Side-chain swaps in an antibody Fv against a Rap1a immunity protein domain-containing protein

Target, Rap1a immunity protein domain-containing protein: MKTIIIALGLLFAANTLAAENTHKDAMQACIVQGEYASTLQQLRQKHSTMSLGVALEVIDGEFRGPKGQKKMLYATAEYVFSYGRWADHEDVSNAVLAYCIRGSNAGLKNQGTK

Starting Fv, numbered sequentially along each chain: VH: QVQLQESGPGLVKPSETLSLTCTVSGGSVSSSGVSWGWIRQPPGKGLEWIGSIYQGEVTLYNPSLKSRVTISVDTSKNQFSLKMNSMTAADTAVYYCARGDQLRDPNDPDSRILVFAYWGQGTLVTVSS VL: QSALTQPPSVSGAPGQRVAISCTGSSAKVLLGSYVHWYQQLPRTAPKLLIYGSDNRPSGVPDRFSGSQSGTSASLVITGLQPEDEADYFCQSFVIPRLRTVFGTGTKVTVL

Predicted starting complex, target first:
């Protein structure tokens, strides 16, 4: 199916290879968030004891990456748990992916004063 | 001082269900902040994670095995168990139980790292007619 | 189709340096996850050797070191000793799939 224009726009051919690699890494991170969201939603549907607290404990014990990426995993878990337990896991995944892509394009602009 | 010991049959017939138990001593199966796992190793081959149970009774399973695996905890006996249905010759392996502990990261004191720090000695299960 | 690939064997003479790689099959494996290393002496259970990619538990000699970059991790043994002859396994957690994965294993031979 059609590739989204935003993904193609990340190739900014006028920029360096480092800039291209940065956008490719950001897109890959968003794909990971979407897949994680799908997995969490499926576990909620399978296990009544699957809670936000359990999801956060797994992240804490298994994820090493930069603290910013860890915060993204927390945010994804919170977002998934804002959905109804029986929402379609692919819809939840697609919503997280879209949210992540939008945040990646604009996120650094929101570093505030203080 | 935590010790783990596997127990169960060493011989299982094809199509039967394997039932293994891990007895925990020097600690509690109900301890917070730990996980309990089953790992197997076919003779002469590598390690394969079967599944783990996390605090809050959430089980995670190897996708290739999850249709026939159940992990459970019996707090009254201080044990956790593995049941694996429909055994075949390919399931012949040494079966280990293990405890996943949260260890501190010396380079980041706020981080807790979950890792299989305690292992049982393993028990060989042979699937043969 | 293992998600973590290691060389089947490496060898070295006593005193030499050997390195064992642990490579994820895709960018989803090892990206952001801790990597742990286990030593398995013949006919024994695995023993934790390195945790959190580069930390040594108490009792592990400092000739063992670990590192991780991108989709690859490495265990290095310097000053190789005869007792280091064993199987070595890396282990990580695949975040999007929430599953534990062990590497294919490496036999270290001391010549």
């Amino acid at each position: 199916m059609k590739t989204i224009i935003i993904a193609l726009g990340l190739l900014f051919a006028a920029n360096t290879l480092a800039a291209e690699n940065t956008h490719k890494d950001a897109m890959q991170a968003c794909i990971v968030q979407g897949e994680y969201a799908s997995t969490l939603q499926q576990l909620r549907q399978k296990h009544s004891t699957m809670s936000l607290g359990v999801a956060l404990e797994v992240i804490d014990g298994e994820f090493r990456g930069p603290k910013g990426q860890k915060k993204m995993l927390y945010a994804t878990a919170e977002y998934v748990f804002s959905y109804g337990r029986w929402a379609d896991h692919e819809d939840v995944s697609n919503a997280v992916l879209a949210y992540c892509i939008r945040g990646s394009n604009a996120g650094l602009k929101n570093q505030g004063t203080k | 001082q935590v010790q783990l010991q596997e127990s169960g049959p060493g011989l299982v017939k094809p199509s039967e269900t394997l039932s293994l138990t891990c007895t925990v001593s020097g600690g509690s199966v109900s301890s917070s902040g730990v996980s309990w796992g089953w790992i197997r190793q076919p003779p002469g081959k590598g390690l394969e994670w079967i599944g783990s149970i996390y605090q809050g009774e959430v089980t995670l399973y190897n996708p290739s095995l999850k249709s026939r695996v159940t992990i459970s905890v019996d707090t009254s006996k201080n044990q956790f168990s593995l049941k694996m249905n429909s055994m075949t010759a390919a399931d012949t392996a040494v079966y280990y139980c293990a405890r996943g502990d949260q260890l501190r990261d010396p380079n980041d004191p706020d981080s807790r790292i979950l890792v299989f720090a305690y292992w049982g000695q393993g028990t060989l299960v042979t699937v043969s007619s | 189709q293992s998600a973590l690939t290691q060389p089947p064997s490496v060898s070295g003479a006593p005193g030499q340096r050997v390195a064992i790689s642990c490579t994820g099959s895709s960018a989803k494996v090892l990206l952001g996850s801790y990597v742990h290393w286990y030593q398995q002496l013949p006919r024994t259970a695995p023993k934790l050797l390195i945790y959190g990619s580069d930390n040594r538990p108490s009792g592990v000699p400092d000739r063992f070191s670990g590192s991780q970059s991108g989709t690859s991790a490495s265990l290095v043994i310097t000053g190789l000793q005869p007792e280091d002859e064993a199987d070595y396994f890396c282990q990580s957690f695949v975040i999007p799939r929430l599953r534990t994965v062990f590497g294919t294993g490496t036999k270290v031979t001391v010549l």

All structures and effects on binding were predicted computationally rather than measured.

(1) By the model's reckoning, swapping S to V at light-chain position 53 and F to S at light-chain position 93 gave a far weaker binder than the starting design, which remained the running best. S53 in CDR-L2 had hydrogen-bonded to target R64, and F93 in CDR-L3 had rested against target V58 and E62. The variant could not be placed reliably. Valine lacks the hydroxyl and serine the broad nonpolar ring, so either loss may have been responsible.

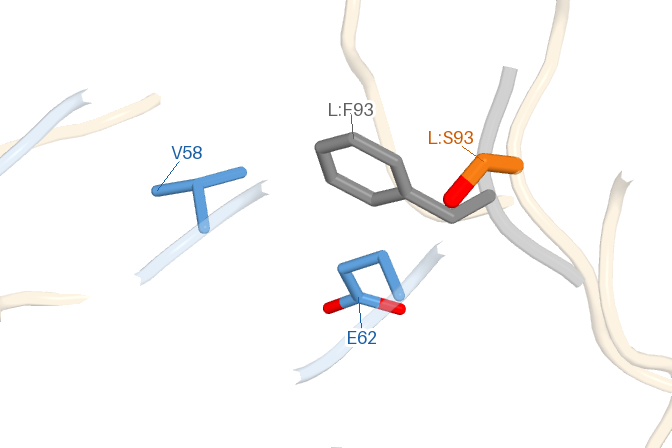
F to S at light-chain position 93, overlaid on the earlier pose, with the old side chain gray, the new one orange and target V58 and E62 blue. Only one of the repeated predictions is pictured each time, with dashes for its possible hydrogen bonds; the discussion ignores those that don't recur across predictions.

(2) With Y to G at light-chain position 34, engagement with the target was predicted to be impaired. Y34 in CDR-L1 had lain along target G61, E62, F63 and R64, sharing a main-chain hydrogen bond with E62. The variant's binding mode was uncertain, but glycine probably removed a wide contact surface and loosened the loop.

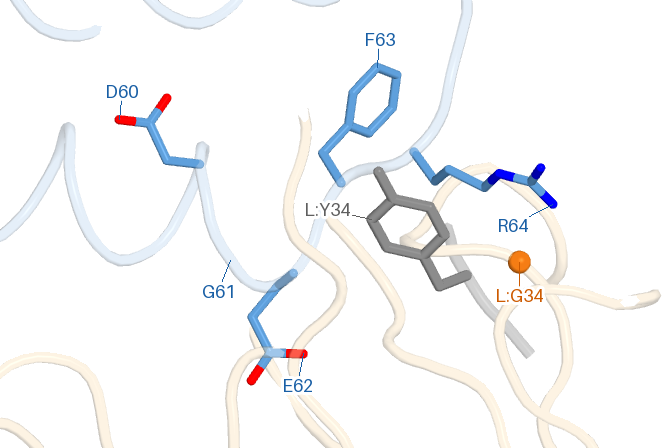
Y to G at light-chain position 34, beside target D60 through R64.

(3) L to N at heavy-chain position 60 with G to Y at light-chain position 52: predicted to be a much poorer binder than the running best. L60 in CDR-H2 had made hydrophobic contact with target L43, and the backbone of G52 in CDR-L2 had hydrogen-bonded to target R64. No dependable complex emerged. A polar amide may have suited L43 badly, or the tyrosine may have crowded R64.

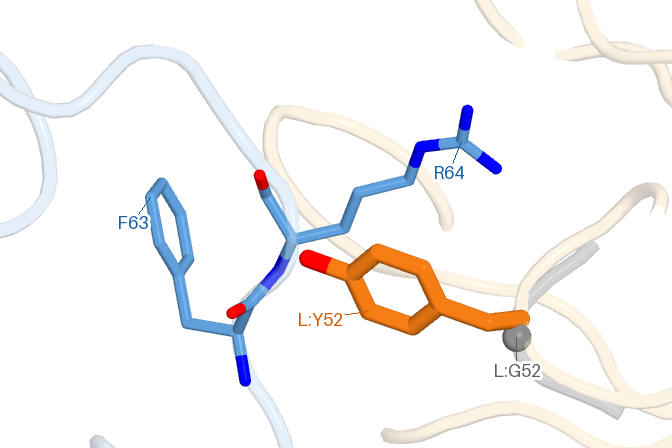
G to Y at light-chain position 52, overlaid on the earlier pose near target F63 and R64.

(4) The model rated the variant with D to N at light-chain position 54 a weaker binder than the running best. D54 in CDR-L2 had formed a salt bridge with target R64. The new contacts were unresolved, but asparagine is nearly the same size and neutral, which suggested that the negative charge mattered.

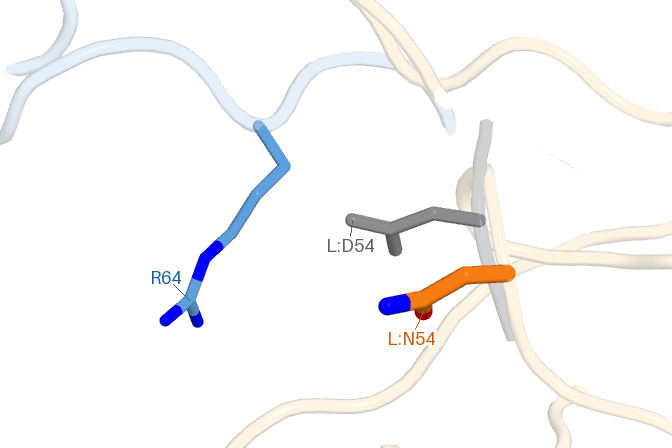
D to N at light-chain position 54, with target R64.

(5) When the light chain took on S to N at position 33 and F to M at position 93, predicted engagement was greatly impaired. S33 in CDR-L1 had only grazed target E62 and R64, whereas F93 had covered target V58 and E62. The variant had no trustworthy placement. Flexible methionine may have been a poor substitute for a flat ring, although the larger residue at 33 could also have contributed.

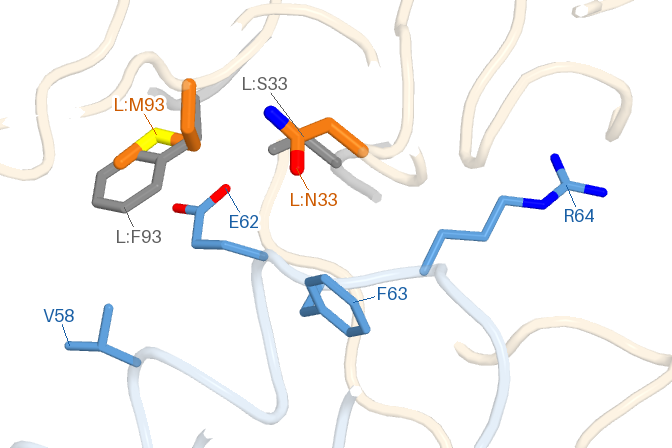
S to N at light-chain position 33 and F to M at 93, overlaid on the earlier pose with target V58, E62, F63 and R64.

(6) S to R at light-chain position 33 with L to D at light-chain position 98: expected to bind more poorly than the running best. S33 had lightly touched target E62 and R64, and L98 in CDR-L3 had leaned on target Y36 and T39. The new geometry was uncertain. Arginine might have repelled R64, and aspartate would have put a charge where a nonpolar side chain had fitted.

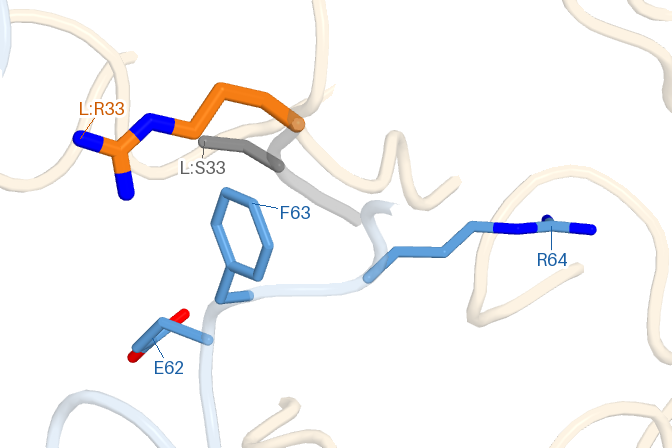
S to R at light-chain position 33, overlaid on the earlier pose with target E62, F63 and R64.

(7) By the model's estimate, Q to E at heavy-chain position 55 with K to N at light-chain position 28 gave about as good a binder as the running best. Q55 in CDR-H2 had skimmed target V54 and E57, and glutamate brought a like charge near the latter. K28 in CDR-L1 had formed a salt bridge with target E35, whereas asparagine made no lasting contact. That bridge therefore seemed dispensable. Neither swap was kept.

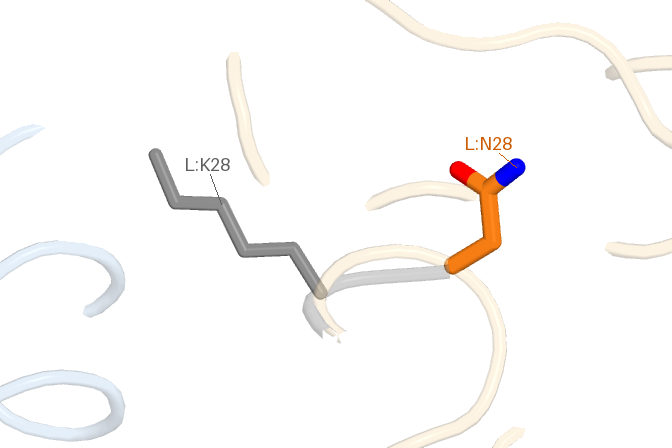
K to N at light-chain position 28, with the old binder overlaid on the new pose and no target residue near enough to draw.

(8) With Y to H at light-chain position 34 and I to A at light-chain position 95, modelled engagement was impaired. Y34 had spanned target G61 through R64, and I95 in CDR-L3 had nestled among target Y36, F63 and L73. The model settled on no clear arrangement. Both replacements were smaller and plausibly left surface uncovered, but their effects could not be separated.

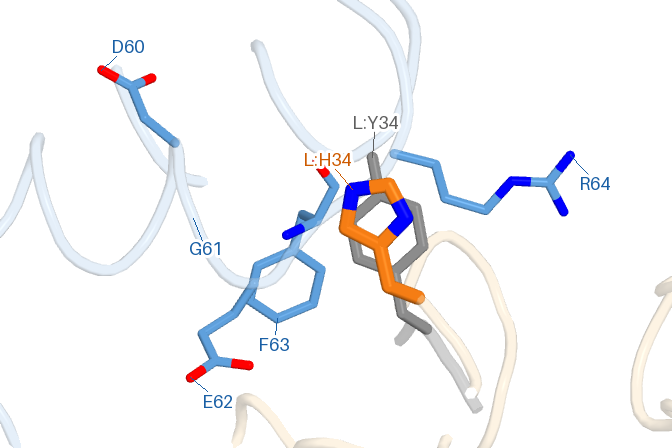
Y to H at light-chain position 34, beside target D60 through R64.

(9) P to V at light-chain position 96: predicted to be a better binder than the running best, which it replaced. Like proline, valine at this CDR-L3 site met target V32 and E35 and hydrogen-bonded through its backbone to target T39. Elsewhere, target T49 gained a backbone hydrogen bond with heavy-chain E57 and packing from heavy-chain V58. However, heavy-chain T59 lost a hydrogen bond to target H47, and heavy-chain K66 neared the like-charged target K46. The unchanged local contacts did not explain the gain, though removing proline's constraint may have let the Fv settle differently.

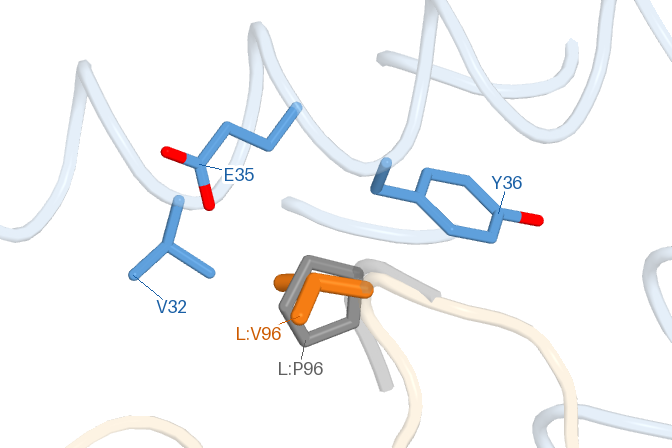
P to V at light-chain position 96, with target V32, E35 and Y36.

(10) The model judged the variant with I to L at heavy-chain position 113 a far weaker binder than the running best. I113 in CDR-H3 had only brushed target G61, and the variant could not be positioned with confidence. So slight a contact did not account for the drop. Isoleucine's β-branching may have helped to shape the loop.

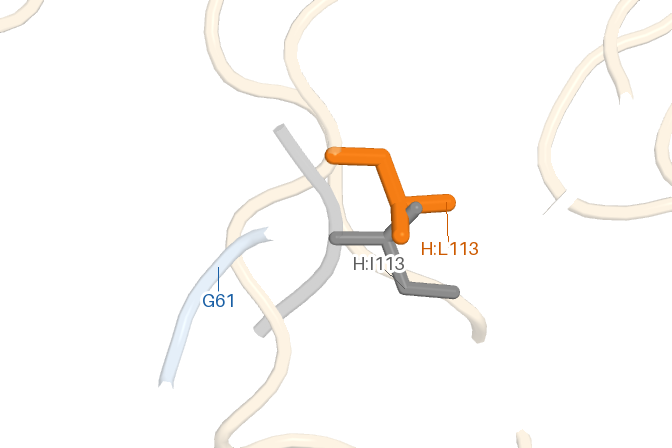
I to L at heavy-chain position 113, with target G61.

(11) When the binder took on L to F at heavy-chain position 114 and T to K at light-chain position 100, predicted engagement was enhanced, and both swaps were carried forward. In CDR-H3, F114 kept leucine's packing against target G61 and E62 and its main-chain hydrogen bond with G61, while the larger ring also reached target E57. In CDR-L3, T100 had made no stable contact, but K100 formed a salt bridge with target E62, which lost its hydrogen bond to heavy-chain Y54. Wider packing, charge pairing or both could have brought the gain.

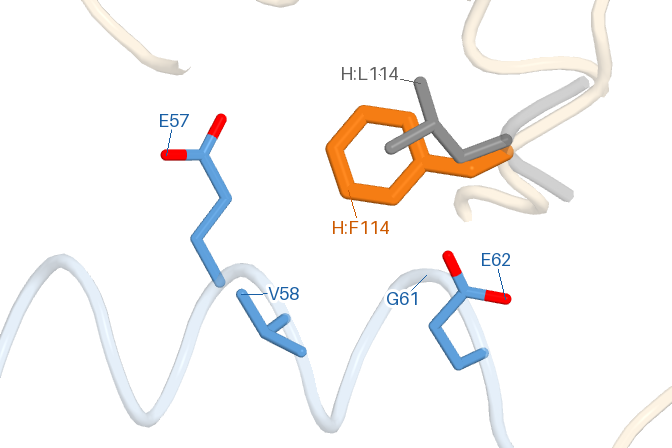
L to F at heavy-chain position 114, with target E57, V58, G61 and E62.

(12) R to K at light-chain position 97: expected to bind on par with the running best. Both residues at this CDR-L3 site scarcely reached target T39, so exchanging one positive side chain for another probably changed little. The swap was not retained.

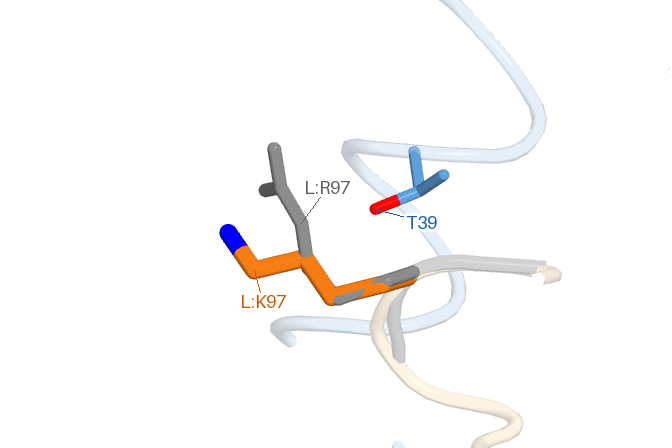
R to K at light-chain position 97, with target T39.

(13) By the model's reckoning, I to H at heavy-chain position 113 with S to N at light-chain position 53 gave a far weaker binder than the running best. Their respective contacts with target G61 and R64 were marginal before and after. Light-chain Y34, however, lost its packing against target G61 and its main-chain bond with target E62. That disturbance may have outweighed new polar contacts from heavy-chain Y54, E57 and D110 to target E62, T49 and K67, respectively.

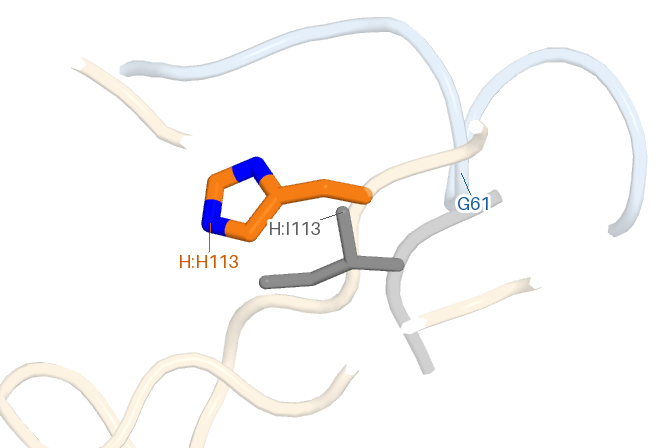
I to H at heavy-chain position 113, with target G61.

(14) With V to I at heavy-chain position 58 and L to T at light-chain position 98, computed engagement was severely impaired. Isoleucine in CDR-H2 kept valine's contacts with target M50 and V54 but traded T49 for H47. The shorter threonine held target T39 and lost Y36. Despite a few new contacts elsewhere, light-chain K28 lost its salt bridge to target E35, and light-chain V96 and F93 lost their packing against target E35 and V58, respectively. Either swap may have shifted the fit.

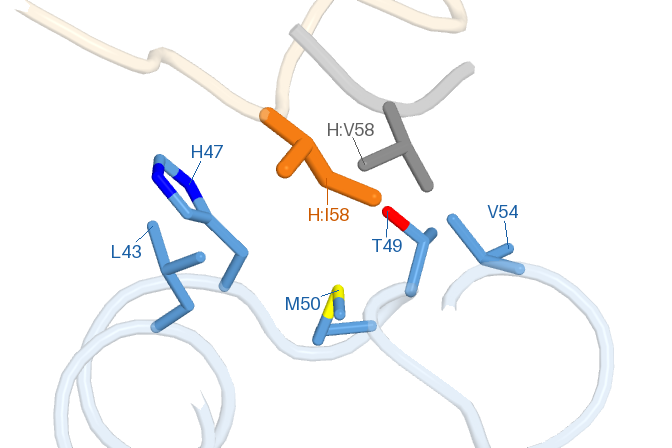
V to I at heavy-chain position 58, with target L43, H47, T49, M50 and V54.

(15) Y to T at light-chain position 34: predicted to be a much poorer binder than the running best. Of tyrosine's contacts with target G61 through R64, threonine kept only R64, and the main-chain bond with E62 disappeared. Heavy-chain V58 and light-chain F93 also lost some packing, while heavy-chain Y54 and T59 regained hydrogen bonds. As with glycine, a small residue seemed unable to replace the ring.

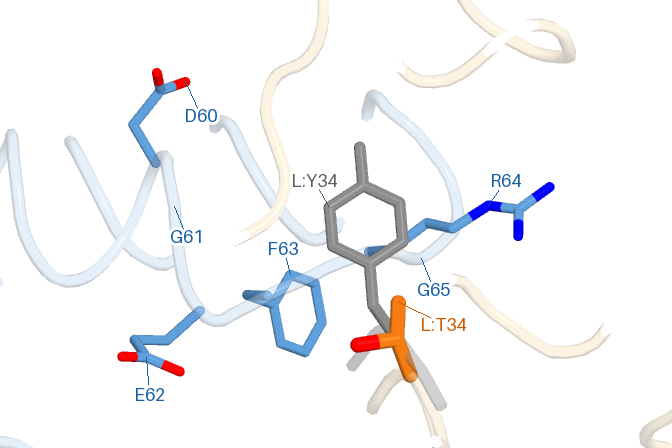
Y to T at light-chain position 34, beside target D60 through G65.

(16) The model rated the variant with S to A at light-chain position 33 a stronger binder than the running best, and the swap was kept. Serine had by then come to rest against target F63, and alanine did the same. No new contact explained the gain, but a methyl group may have suited the nonpolar ring better than a hydroxyl.

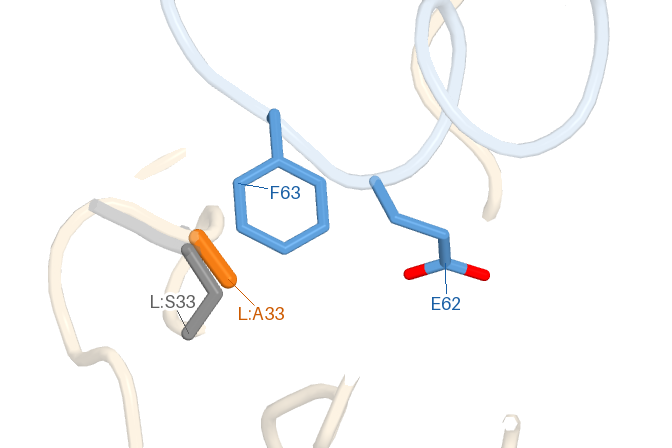
S to A at light-chain position 33, with target E62 and F63.

The overall best design combined heavy-chain F114 with light-chain A33, V96 and K100, and was predicted to bind far better than the starting Fv.

Final sequence: VH: QVQLQESGPGLVKPSETLSLTCTVSGGSVSSSGVSWGWIRQPPGKGLEWIGSIYQGEVTLYNPSLKSRVTISVDTSKNQFSLKMNSMTAADTAVYYCARGDQLRDPNDPDSRIFVFAYWGQGTLVTVSS VL: QSALTQPPSVSGAPGQRVAISCTGSSAKVLLGAYVHWYQQLPRTAPKLLIYGSDNRPSGVPDRFSGSQSGTSASLVITGLQPEDEADYFCQSFVIVRLRKVFGTGTKVTVL

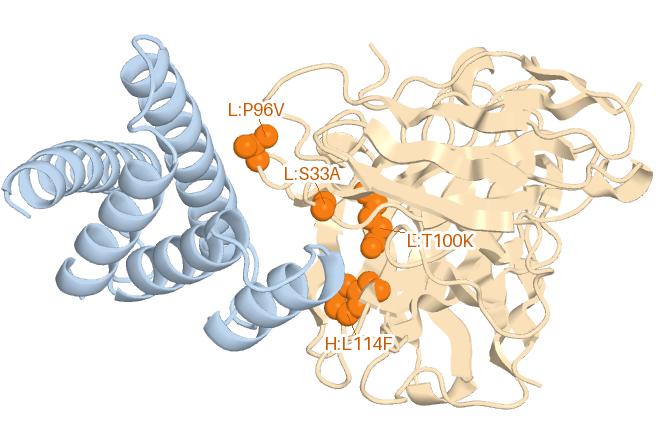
The final complex, with the target pale blue, the binder pale orange and the side chains that differ from the start as orange spheres.

The predictions favored a close fit around target G61 through R64. This came from aromatic rings at light-chain 34 and 93 and heavy-chain 114, a small nonpolar residue at light-chain 33, and backbone hydrogen bonds from light-chain G32 and G52. Complementary charges joined light-chain D54 to target R64 and light-chain K100 to target E62, although K100 and F114 were only tested together. Along the target surface from V32 to V54, the favored side chains were aliphatic: light-chain I95, V96 and L98, and heavy-chain V58 and L60.

The clearest changes to avoid were shrinking light-chain Y34, neutralizing light-chain D54 and replacing heavy-chain I113, even with leucine. Paired swaps argued less firmly against removing the ring at light-chain 93, adding bulk at light-chain 33 or 52, or placing polar residues at light-chain 98 or heavy-chain 60. The swaps tried at heavy-chain 55 and light-chain 28 and 97 left predicted binding about the same.